Biochemist: The target is a Ref family recombination enhancement nuclease from Xanthomonadaceae, possibly just one domain of it: MKRGRSTGNQTVEEAAWIRDVKKIGCLCCMAKGYRWDEDGPLAEAHHLLSGGIRRGHLFTVGLCAWHHRGVKAVDGWSIPMHRRKLGPSLMDGSVTFRAAFGDDESLLGWQRELVKAHRRAAA

The starting design is a 63-residue minibinder: QISVIQLEALVKSLAKMNPKKYPDIKKVTVEDIKEILKKHGYYKSVNPTEEQLKQVAEMLKNQ

Modelled complex:
């Protein structure tokens, strides 16, 4: 059976992390100055890899469908408009993506600080 | 524009990735923030205003 999906038991901590990641929103949209309300594209949990293998549920960052999968995420926008306004997607290549939005460790570090801030506001 | 809270979280996380150069986050200046964002590929995409940079530096100073 493939290991690449969230199946079966997540720890309480892992479930909370994924919930907060999705609720905070797409990091790359934030970098471009786009904050989406209820009508905007939702964040998906993008699992970071090491040597082609998922690192686990705590090693995920929030990316919208455009940044994550290179598909239309904003109603009425063409694919070239997504690229122009939101920057490159991961599907445009890792070199291009990292030049605009940093590498996996910088995104994960940013995600961790945002989760800390999110949880403090909720407390 | 990215919010100042989001930008501060980004800068803080990036500074912590190089603790030898930024051992005290409270001493990170506006010029340091620009350098950090440029080094990690965020400066062009984020395009922060000078006011945002000053606000982040002040927030880090008050950590």
């Amino acid at each position: 059976m493939k290991r690449g999906r969230s199946t079966g038991n997540q720890t309480v901590e892992e479930a909370a992390w994924i919930r907060d990641v999705k609720k905070i929103g797409c990091l790359c949209c934030m970098a471009k100055g786009y904050r989406w309300d209820e009508d905007g594209p939702l964040a998906e949990a993008h699992h970071l890899l090491s040597g082609g293998i998922r690192r686990g549920h705590l090693f995920t960052v929030g990316l919208c469908a455009w940044h994550h999968r290179g598909v239309k995420a904003v109603d009425g926008w063409s694919i070239p408009m997504h690229r122009r306004k939101l920057g490159p997607s991961l599907m445009d290549g890792s070199v291009t993506f990292r030049a605009a939005f940093g590498d996996d460790e910088s995104l994960l570090g940013w995600q961790r600080e945002l989760v800390k801030a999110h949880r403090r506001a909720a407390a | 524009q990215i919010s100042v809270i989001q930008l501060e979280a980004l800068v803080k996380s990036l500074a912590k990735m190089n603790p030898k150069k930024y051992p005290d986050i409270k001493k990170v200046t506006v010029e340091d923030i620009k350098e950090i964002l440029k080094k990690h590929g965020y400066y062009k995409s984020v395009n922060p205003t000078e006011e945002q940079l000053k606000q982040v530096a002040e927030m880090l100073k008050n950590q």

Where do they meet?

Structural biologist: The binder's first helix lies along a target helix bearing Ser106, Trp110, Glu113 and Leu114. Its N-terminal loop reaches the target's Met30, Gly33 and Arg35, and its third helix meets the target's Ala31, Lys32 and Phe101. The structures, and the binding outcomes drawn from them, are all computed rather than measured.

Biochemist: Categorise Ser45Thr in the binder's third helix: affinity-enhancing, reducing or neutral?

Structural biologist: Strongly affinity-enhancing, by prediction. Serine rests against only the target's Lys32. Threonine also reaches Ala31 and Phe101 and hydrogen-bonds to the Ala100 backbone. Its extra methyl probably fills space while steadying the hydroxyl. This mutant becomes the baseline, the design to build on and compare against.

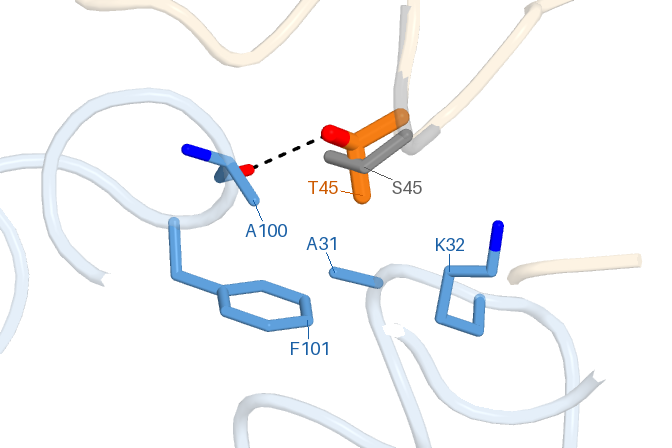
Ser45Thr, with the old side chain gray, the new one orange, and the target's Ala31, Lys32, Ala100 and Phe101 blue. Throughout, dashed lines are the polar contacts of just the one model drawn; some don't hold up in repeat predictions, and the text doesn't count them.

Biochemist: Does Ser13Asn, in the first helix, lose or gain affinity?

Structural biologist: It loses a great deal of predicted affinity. Serine sits against the target's Gly109 and hydrogen-bonds to the Trp110 backbone. Asparagine keeps both and adds a bond to the Ser106 backbone, but the binder's Ile2 and Leu14 lose their hold on the target's Trp110 and Ser106, respectively. The larger group may disturb how the helices fit.

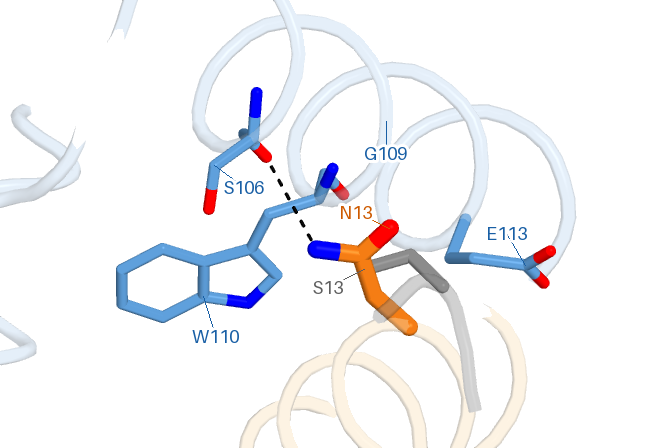
Ser13Asn beside the target's Ser106, Gly109, Trp110 and Glu113.

Biochemist: How would binding shift with Lys12Glu?

Structural biologist: It would likely weaken sharply. This first-helix lysine lies against the target's Glu113. Glutamate puts a negative charge beside another, and repulsion is the natural explanation.

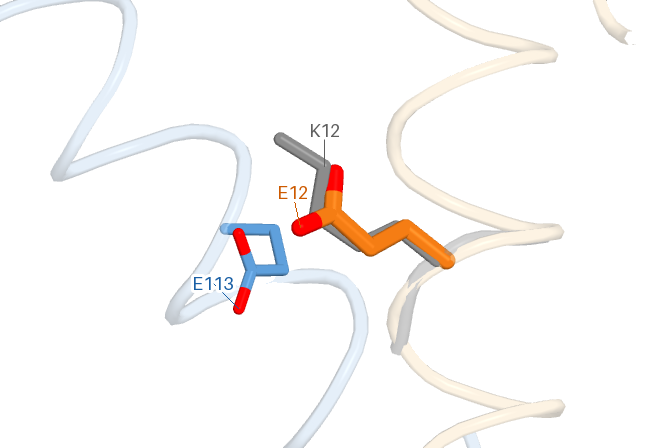
Lys12Glu beside the target's Glu113.

Biochemist: Are Ile2Lys, Gln6His and Lys16Ser together an upgrade or a downgrade?

Structural biologist: A large predicted downgrade. Ile2, in the N-terminal loop, covers the target's Met30 and Trp110, whereas lysine finds no stable partner. Histidine keeps Gln6's contact with Met30 and reaches Trp36 and Leu114, but drops the backbone hydrogen bond to Trp110. Ser16 gives up the salt bridge to Glu113. The blame cannot be divided among them.

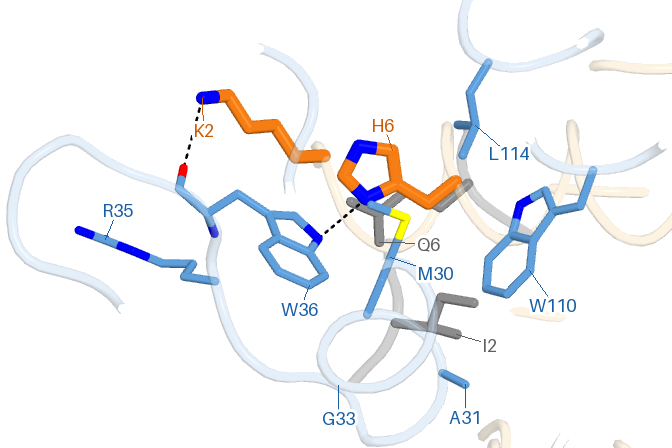
Gln6His and Ile2Lys with the target's Met30, Trp36, Trp110 and Leu114.

Biochemist: After Val46Ala in the third helix, how well does it bind?

Structural biologist: Probably far less well. Valine nestles against the target's Ala31, which alanine only grazes. With so small a partner, the binder apparently has to supply the nonpolar bulk.

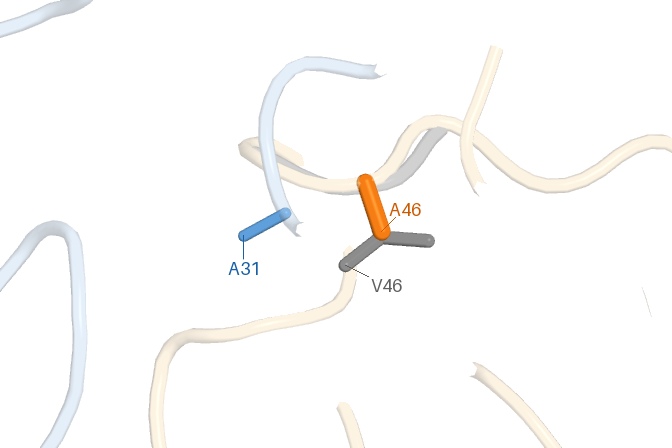
Val46Ala beside the target's Ala31.

Biochemist: How do you classify Met17Gln, Val46Ile and Asn47Gly together?

Structural biologist: As strongly affinity-reducing in the model. Gln17 trades methionine's packing against the target's Glu105 and Ser106 for a hydrogen bond to Ser106. Ile46 still meets Ala31, and loop position 47 has no lasting contact either way. Farther off, the binder's Ile2 leaves the target's Met30 and Trp110. Glycine might loosen the fold, but no single substitution is isolated.

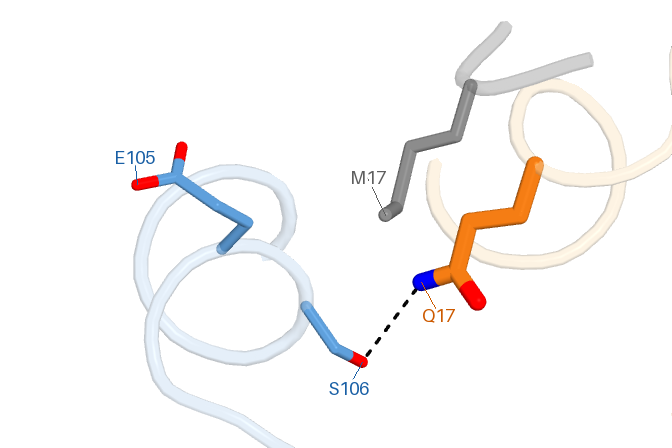
Met17Gln beside the target's Glu105 and Ser106.

Biochemist: Is affinity gained or lost with Leu10Tyr?

Structural biologist: The prediction is a heavy loss. Leucine, in the first helix, lies against the target's Trp110. The mutant cannot be placed reliably, so I can only suggest that a longer, rigid ring with a hydroxyl fits that spot poorly.

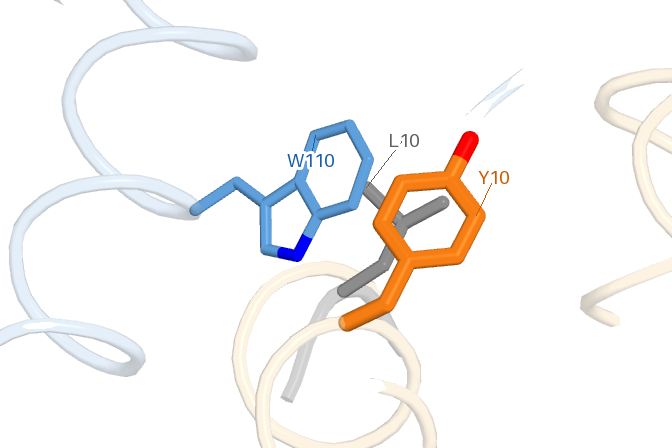
Leu10Tyr beside the target's Trp110.

Biochemist: What happens to binding with Ser13Ala, Met17Gln and Val28Leu?

Structural biologist: It would probably strengthen. Ala13 gives up serine's hydrogen bond to the target's Trp110 but stays against Gly109, and alanine suits a helix. Gln17 keeps methionine's contact with Glu105 and hydrogen-bonds to Ser106. Loop position 28 stays off the interface. None earns the credit alone, and all three enter the baseline.

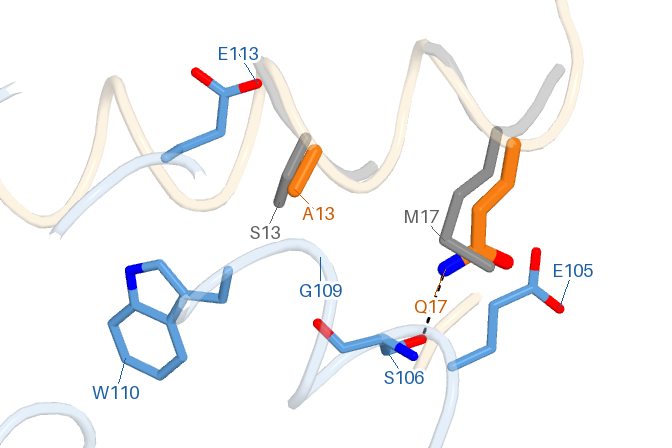
Ser13Ala and Met17Gln with the target's Glu105, Ser106, Gly109, Trp110 and Glu113.

Biochemist: Ile2Arg, Gln17Tyr and Gly41Lys: upgrade or downgrade?

Structural biologist: A steep computed downgrade, with no trustworthy placement of the binder. The mutant removes Ile2's nonpolar cover for the target's Met30 and Trp110, replaces the glutamine bonded to Ser106, and adds a long side chain where a loop glycine skims Ala99 and Ala100. Any of these could be responsible.

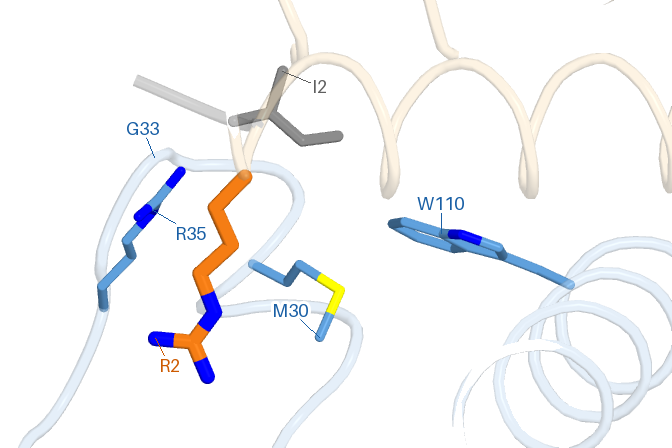
Ile2Arg, with the mutant laid onto the baseline pose, near the target's Met30, Gly33, Arg35 and Trp110.

Biochemist: How well does it bind after Ser3Glu, Gln6Trp and Leu10Met?

Structural biologist: Much less well, the model suggests. Glu3 turns a glancing contact with the target's Arg35 into a salt bridge. Trp6 spreads over Ile24, Met30, Arg35, Leu114 and His118, and Met10 touches Met30 as well as Trp110. Yet the backbone hydrogen bonds from position 6 to Trp110 and from Gln1 to Gly33 vanish, and the binder's Tyr42 and Thr45 lose touch with Trp110 and Ala31, respectively. The new contacts may come at the cost of the overall fit.

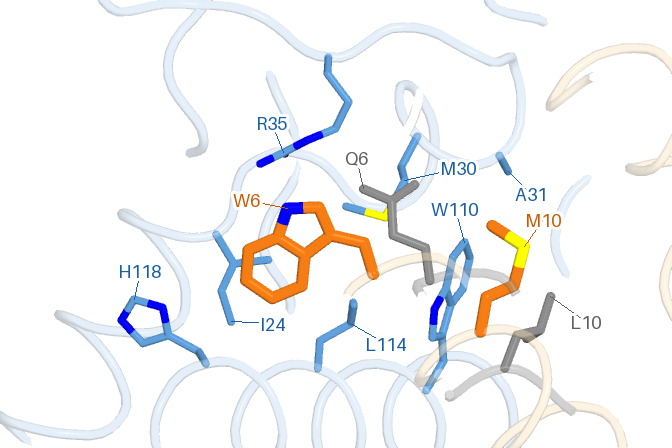
Gln6Trp and Leu10Met with the target's Ile24, Met30, Arg35, Trp110, Leu114 and His118.

Biochemist: Which category does Ile2Ala fall into?

Structural biologist: Affinity-reducing, by prediction. Alanine leaves the target's Met30 and Trp110 and merely brushes Arg35, while the binder's Gln1 loses its backbone bond to Gly33. Isoleucine seems to pin the N-terminal loop in place.

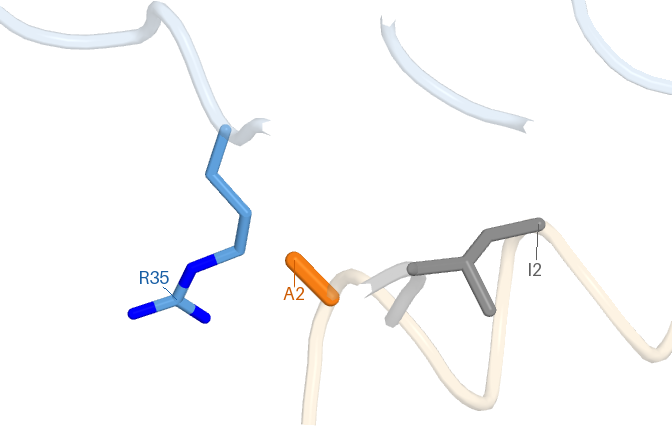
Ile2Ala, with the baseline binder laid onto the new pose, beside the target's Arg35.

Biochemist: Does the Ser3Trp, Ala9Met, Leu10Met mutant lose or gain?

Structural biologist: It is expected to lose much affinity, and its position on the target is uncertain. In the baseline, Ser3 is just within reach of the target's Arg35, Ala9 sits against Glu113 and Leu114, and Leu10 meets Trp110. Crowding at position 9 is plausible, but the substitutions cannot be separated.

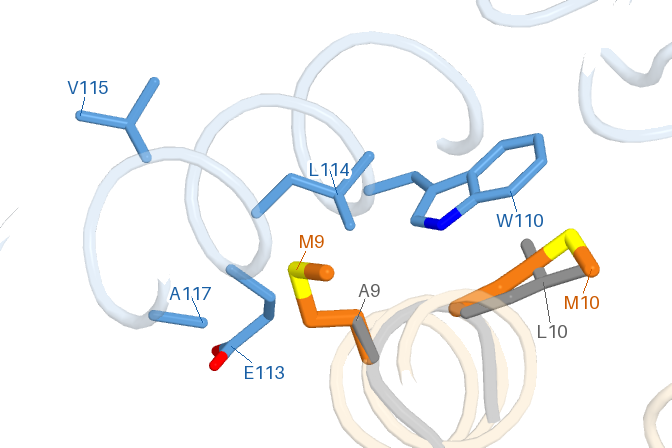
Ala9Met and Leu10Met, with the mutant laid onto the baseline pose, near the target's Trp110, Glu113 and Leu114.

Biochemist: How would binding respond to Val46Ile alone?

Structural biologist: It would probably not shift. Both branched side chains rest against the target's Ala31, and the extra carbon finds no new partner. Valine appears to be large enough, and it stays.

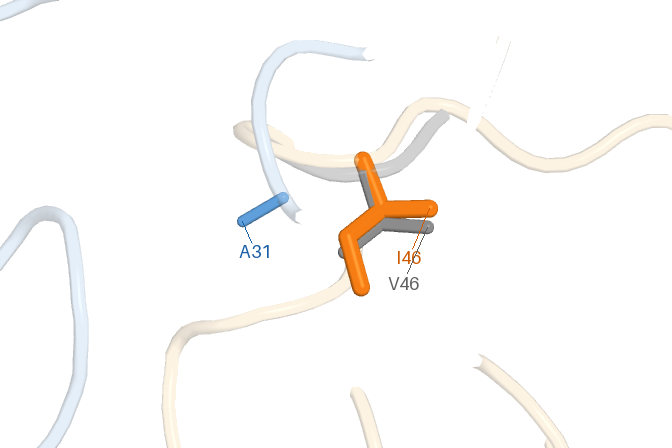
Val46Ile beside the target's Ala31.

Biochemist: Is Leu14Val, in the first helix, a step up or down?

Structural biologist: A long step down in predicted binding. Leucine reaches the target's Ser106, and the shorter valine does not. The binder's Gln17 also slips from Glu105, and its Tyr42 from Trp110, so leucine may help position its neighbours.

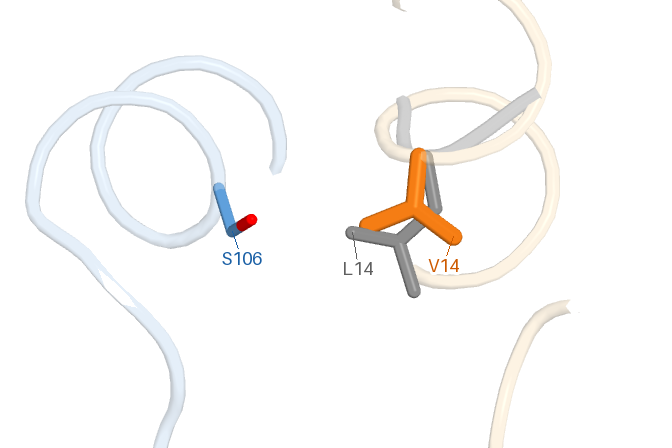
Leu14Val near the target's Ser106.

Biochemist: And how well does it bind after Ala13Leu?

Structural biologist: Probably far less well, and no dependable arrangement emerges. Alanine faces the target's Gly109, where the lack of a side chain lets the helices approach closely. Leucine likely has no room.

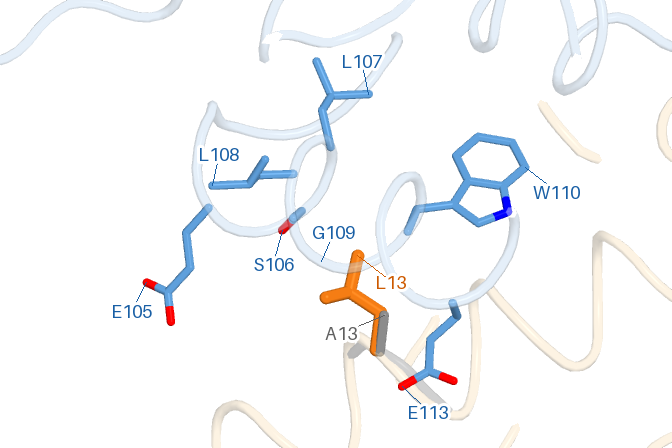
Ala13Leu, with the mutant laid onto the baseline pose, near the target's Ser106, Gly109, Trp110 and Glu113.

Biochemist: Categorise Ile2Asp.

Structural biologist: It is predicted to reduce affinity. Aspartate forms a salt bridge with the target's Arg35 but abandons Met30 and Trp110, and the binder's Gln1 again loses its bond to Gly33. The charge pair apparently cannot replace the nonpolar contact.

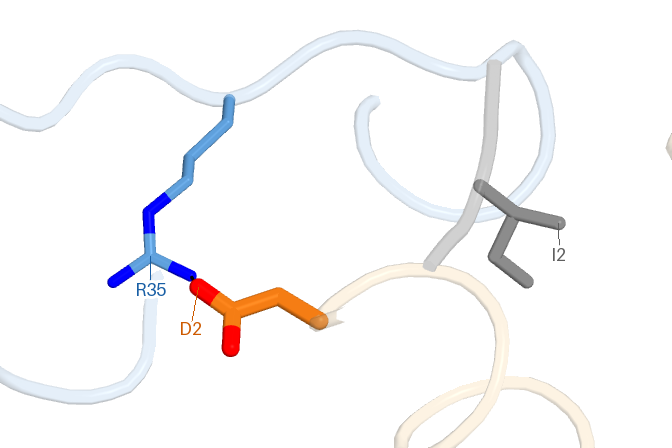
Ile2Asp, with the baseline binder laid onto the new pose, beside the target's Arg35.

Biochemist: Does Leu14Ile gain or lose affinity?

Structural biologist: It loses heavily in the model. Contact with the target's Ser106 disappears, the binder's Gln17 swaps its Ser106 hydrogen bond for one to the Glu105 backbone, and its Tyr42 leaves Gly102. Isoleucine matches leucine in size but, like valine, branches next to the backbone, so shape seems to matter.

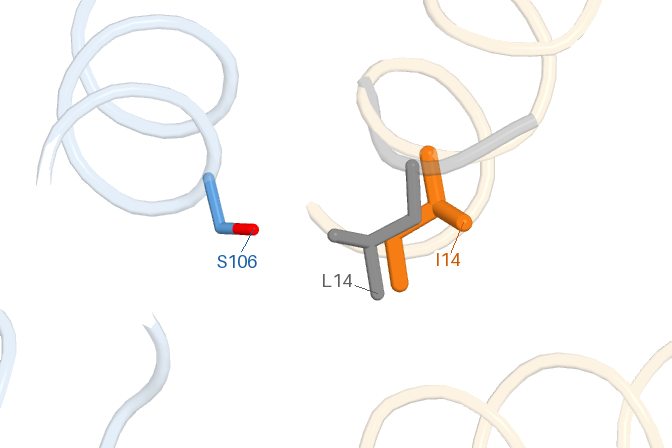
Leu14Ile near the target's Ser106.

Biochemist: Which way would Ala13Glu move binding?

Structural biologist: It would likely become much weaker. The complex is too uncertain to read contacts from, but glutamate brings bulk to alanine's close fit against the target's Gly109, and negative charge near Glu105 and Glu113. Asparagine and leucine also fare badly here, so size is the simplest explanation.

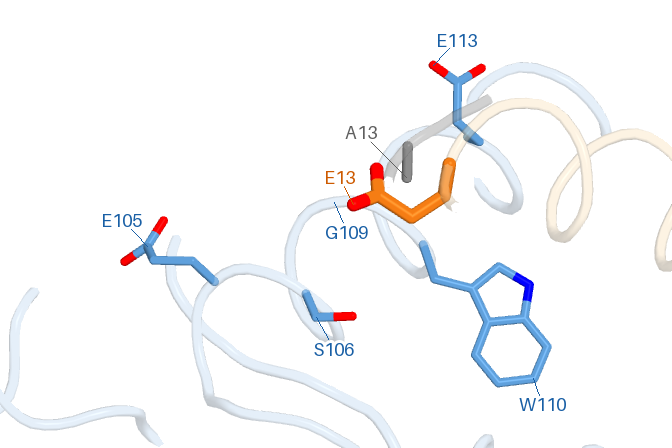
Ala13Glu with the target's Glu105, Ser106, Gly109, Trp110 and Glu113.

Biochemist: Are Gln6Lys, Ala9Gly and Ala13Phe an upgrade or a downgrade?

Structural biologist: A large predicted downgrade, again without a reliable placement. The mutant replaces the glutamine that meets the target's Met30 and Trp110, removes the methyl against Glu113 and Leu114, and sets a ring opposite Gly109. Phenylalanine fits the pattern at position 13, though glycine could also destabilise the helix.

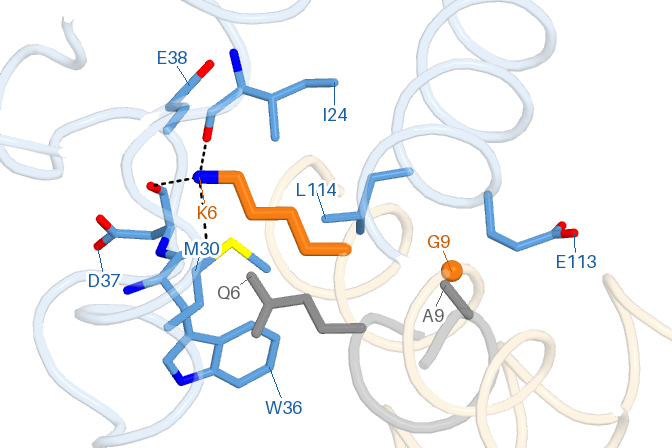
Gln6Lys and Ala9Gly near the target's Met30, Trp36, Glu113 and Leu114.

Biochemist: Which design is best overall?

Structural biologist: The one carrying Ser45Thr, Ser13Ala, Met17Gln and Val28Leu. It has a confidently modelled interface and is predicted to bind far better than the starting design.

Its sequence is: QISVIQLEALVKALAKQNPKKYPDIKKLTVEDIKEILKKHGYYKTVNPTEEQLKQVAEMLKNQ

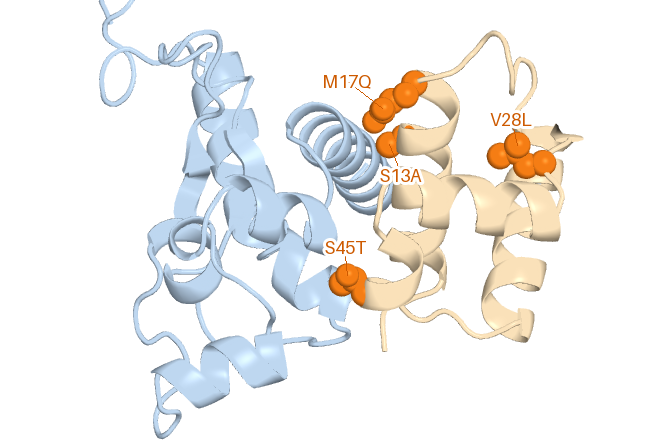
The whole final complex, with the target pale blue, the binder pale orange, and side chains that differ from the start as orange spheres.

Biochemist: So what does this target want from a binder?

Structural biologist: The predictions favor a snug first helix, supported on either side. That means a small residue at binder position 13 opposite the target's Gly109, leucine at 10 against Trp110, and leucine at 14 against Ser106. A nonpolar Ile2 covers Met30 and Trp110. In the third helix, they favor threonine at 45, hydrogen-bonding to the Ala100 backbone, and valine or isoleucine at 46 against Ala31.

The best design also keeps Lys12 and Lys16 by the target's Glu113, and uses Gln6, Ala9, Gln17 and Tyr42, though Tyr42 is never varied and these glutamines, Ala9 and Lys16 change only alongside other residues.

The predictions disfavor bulk at 13, tyrosine at 10, negative charge at 12, branching next to the backbone at 14, and alanine at 2 or 46. They also warn against trading nonpolar packing for a salt bridge, or adding contacts that cost the existing fit.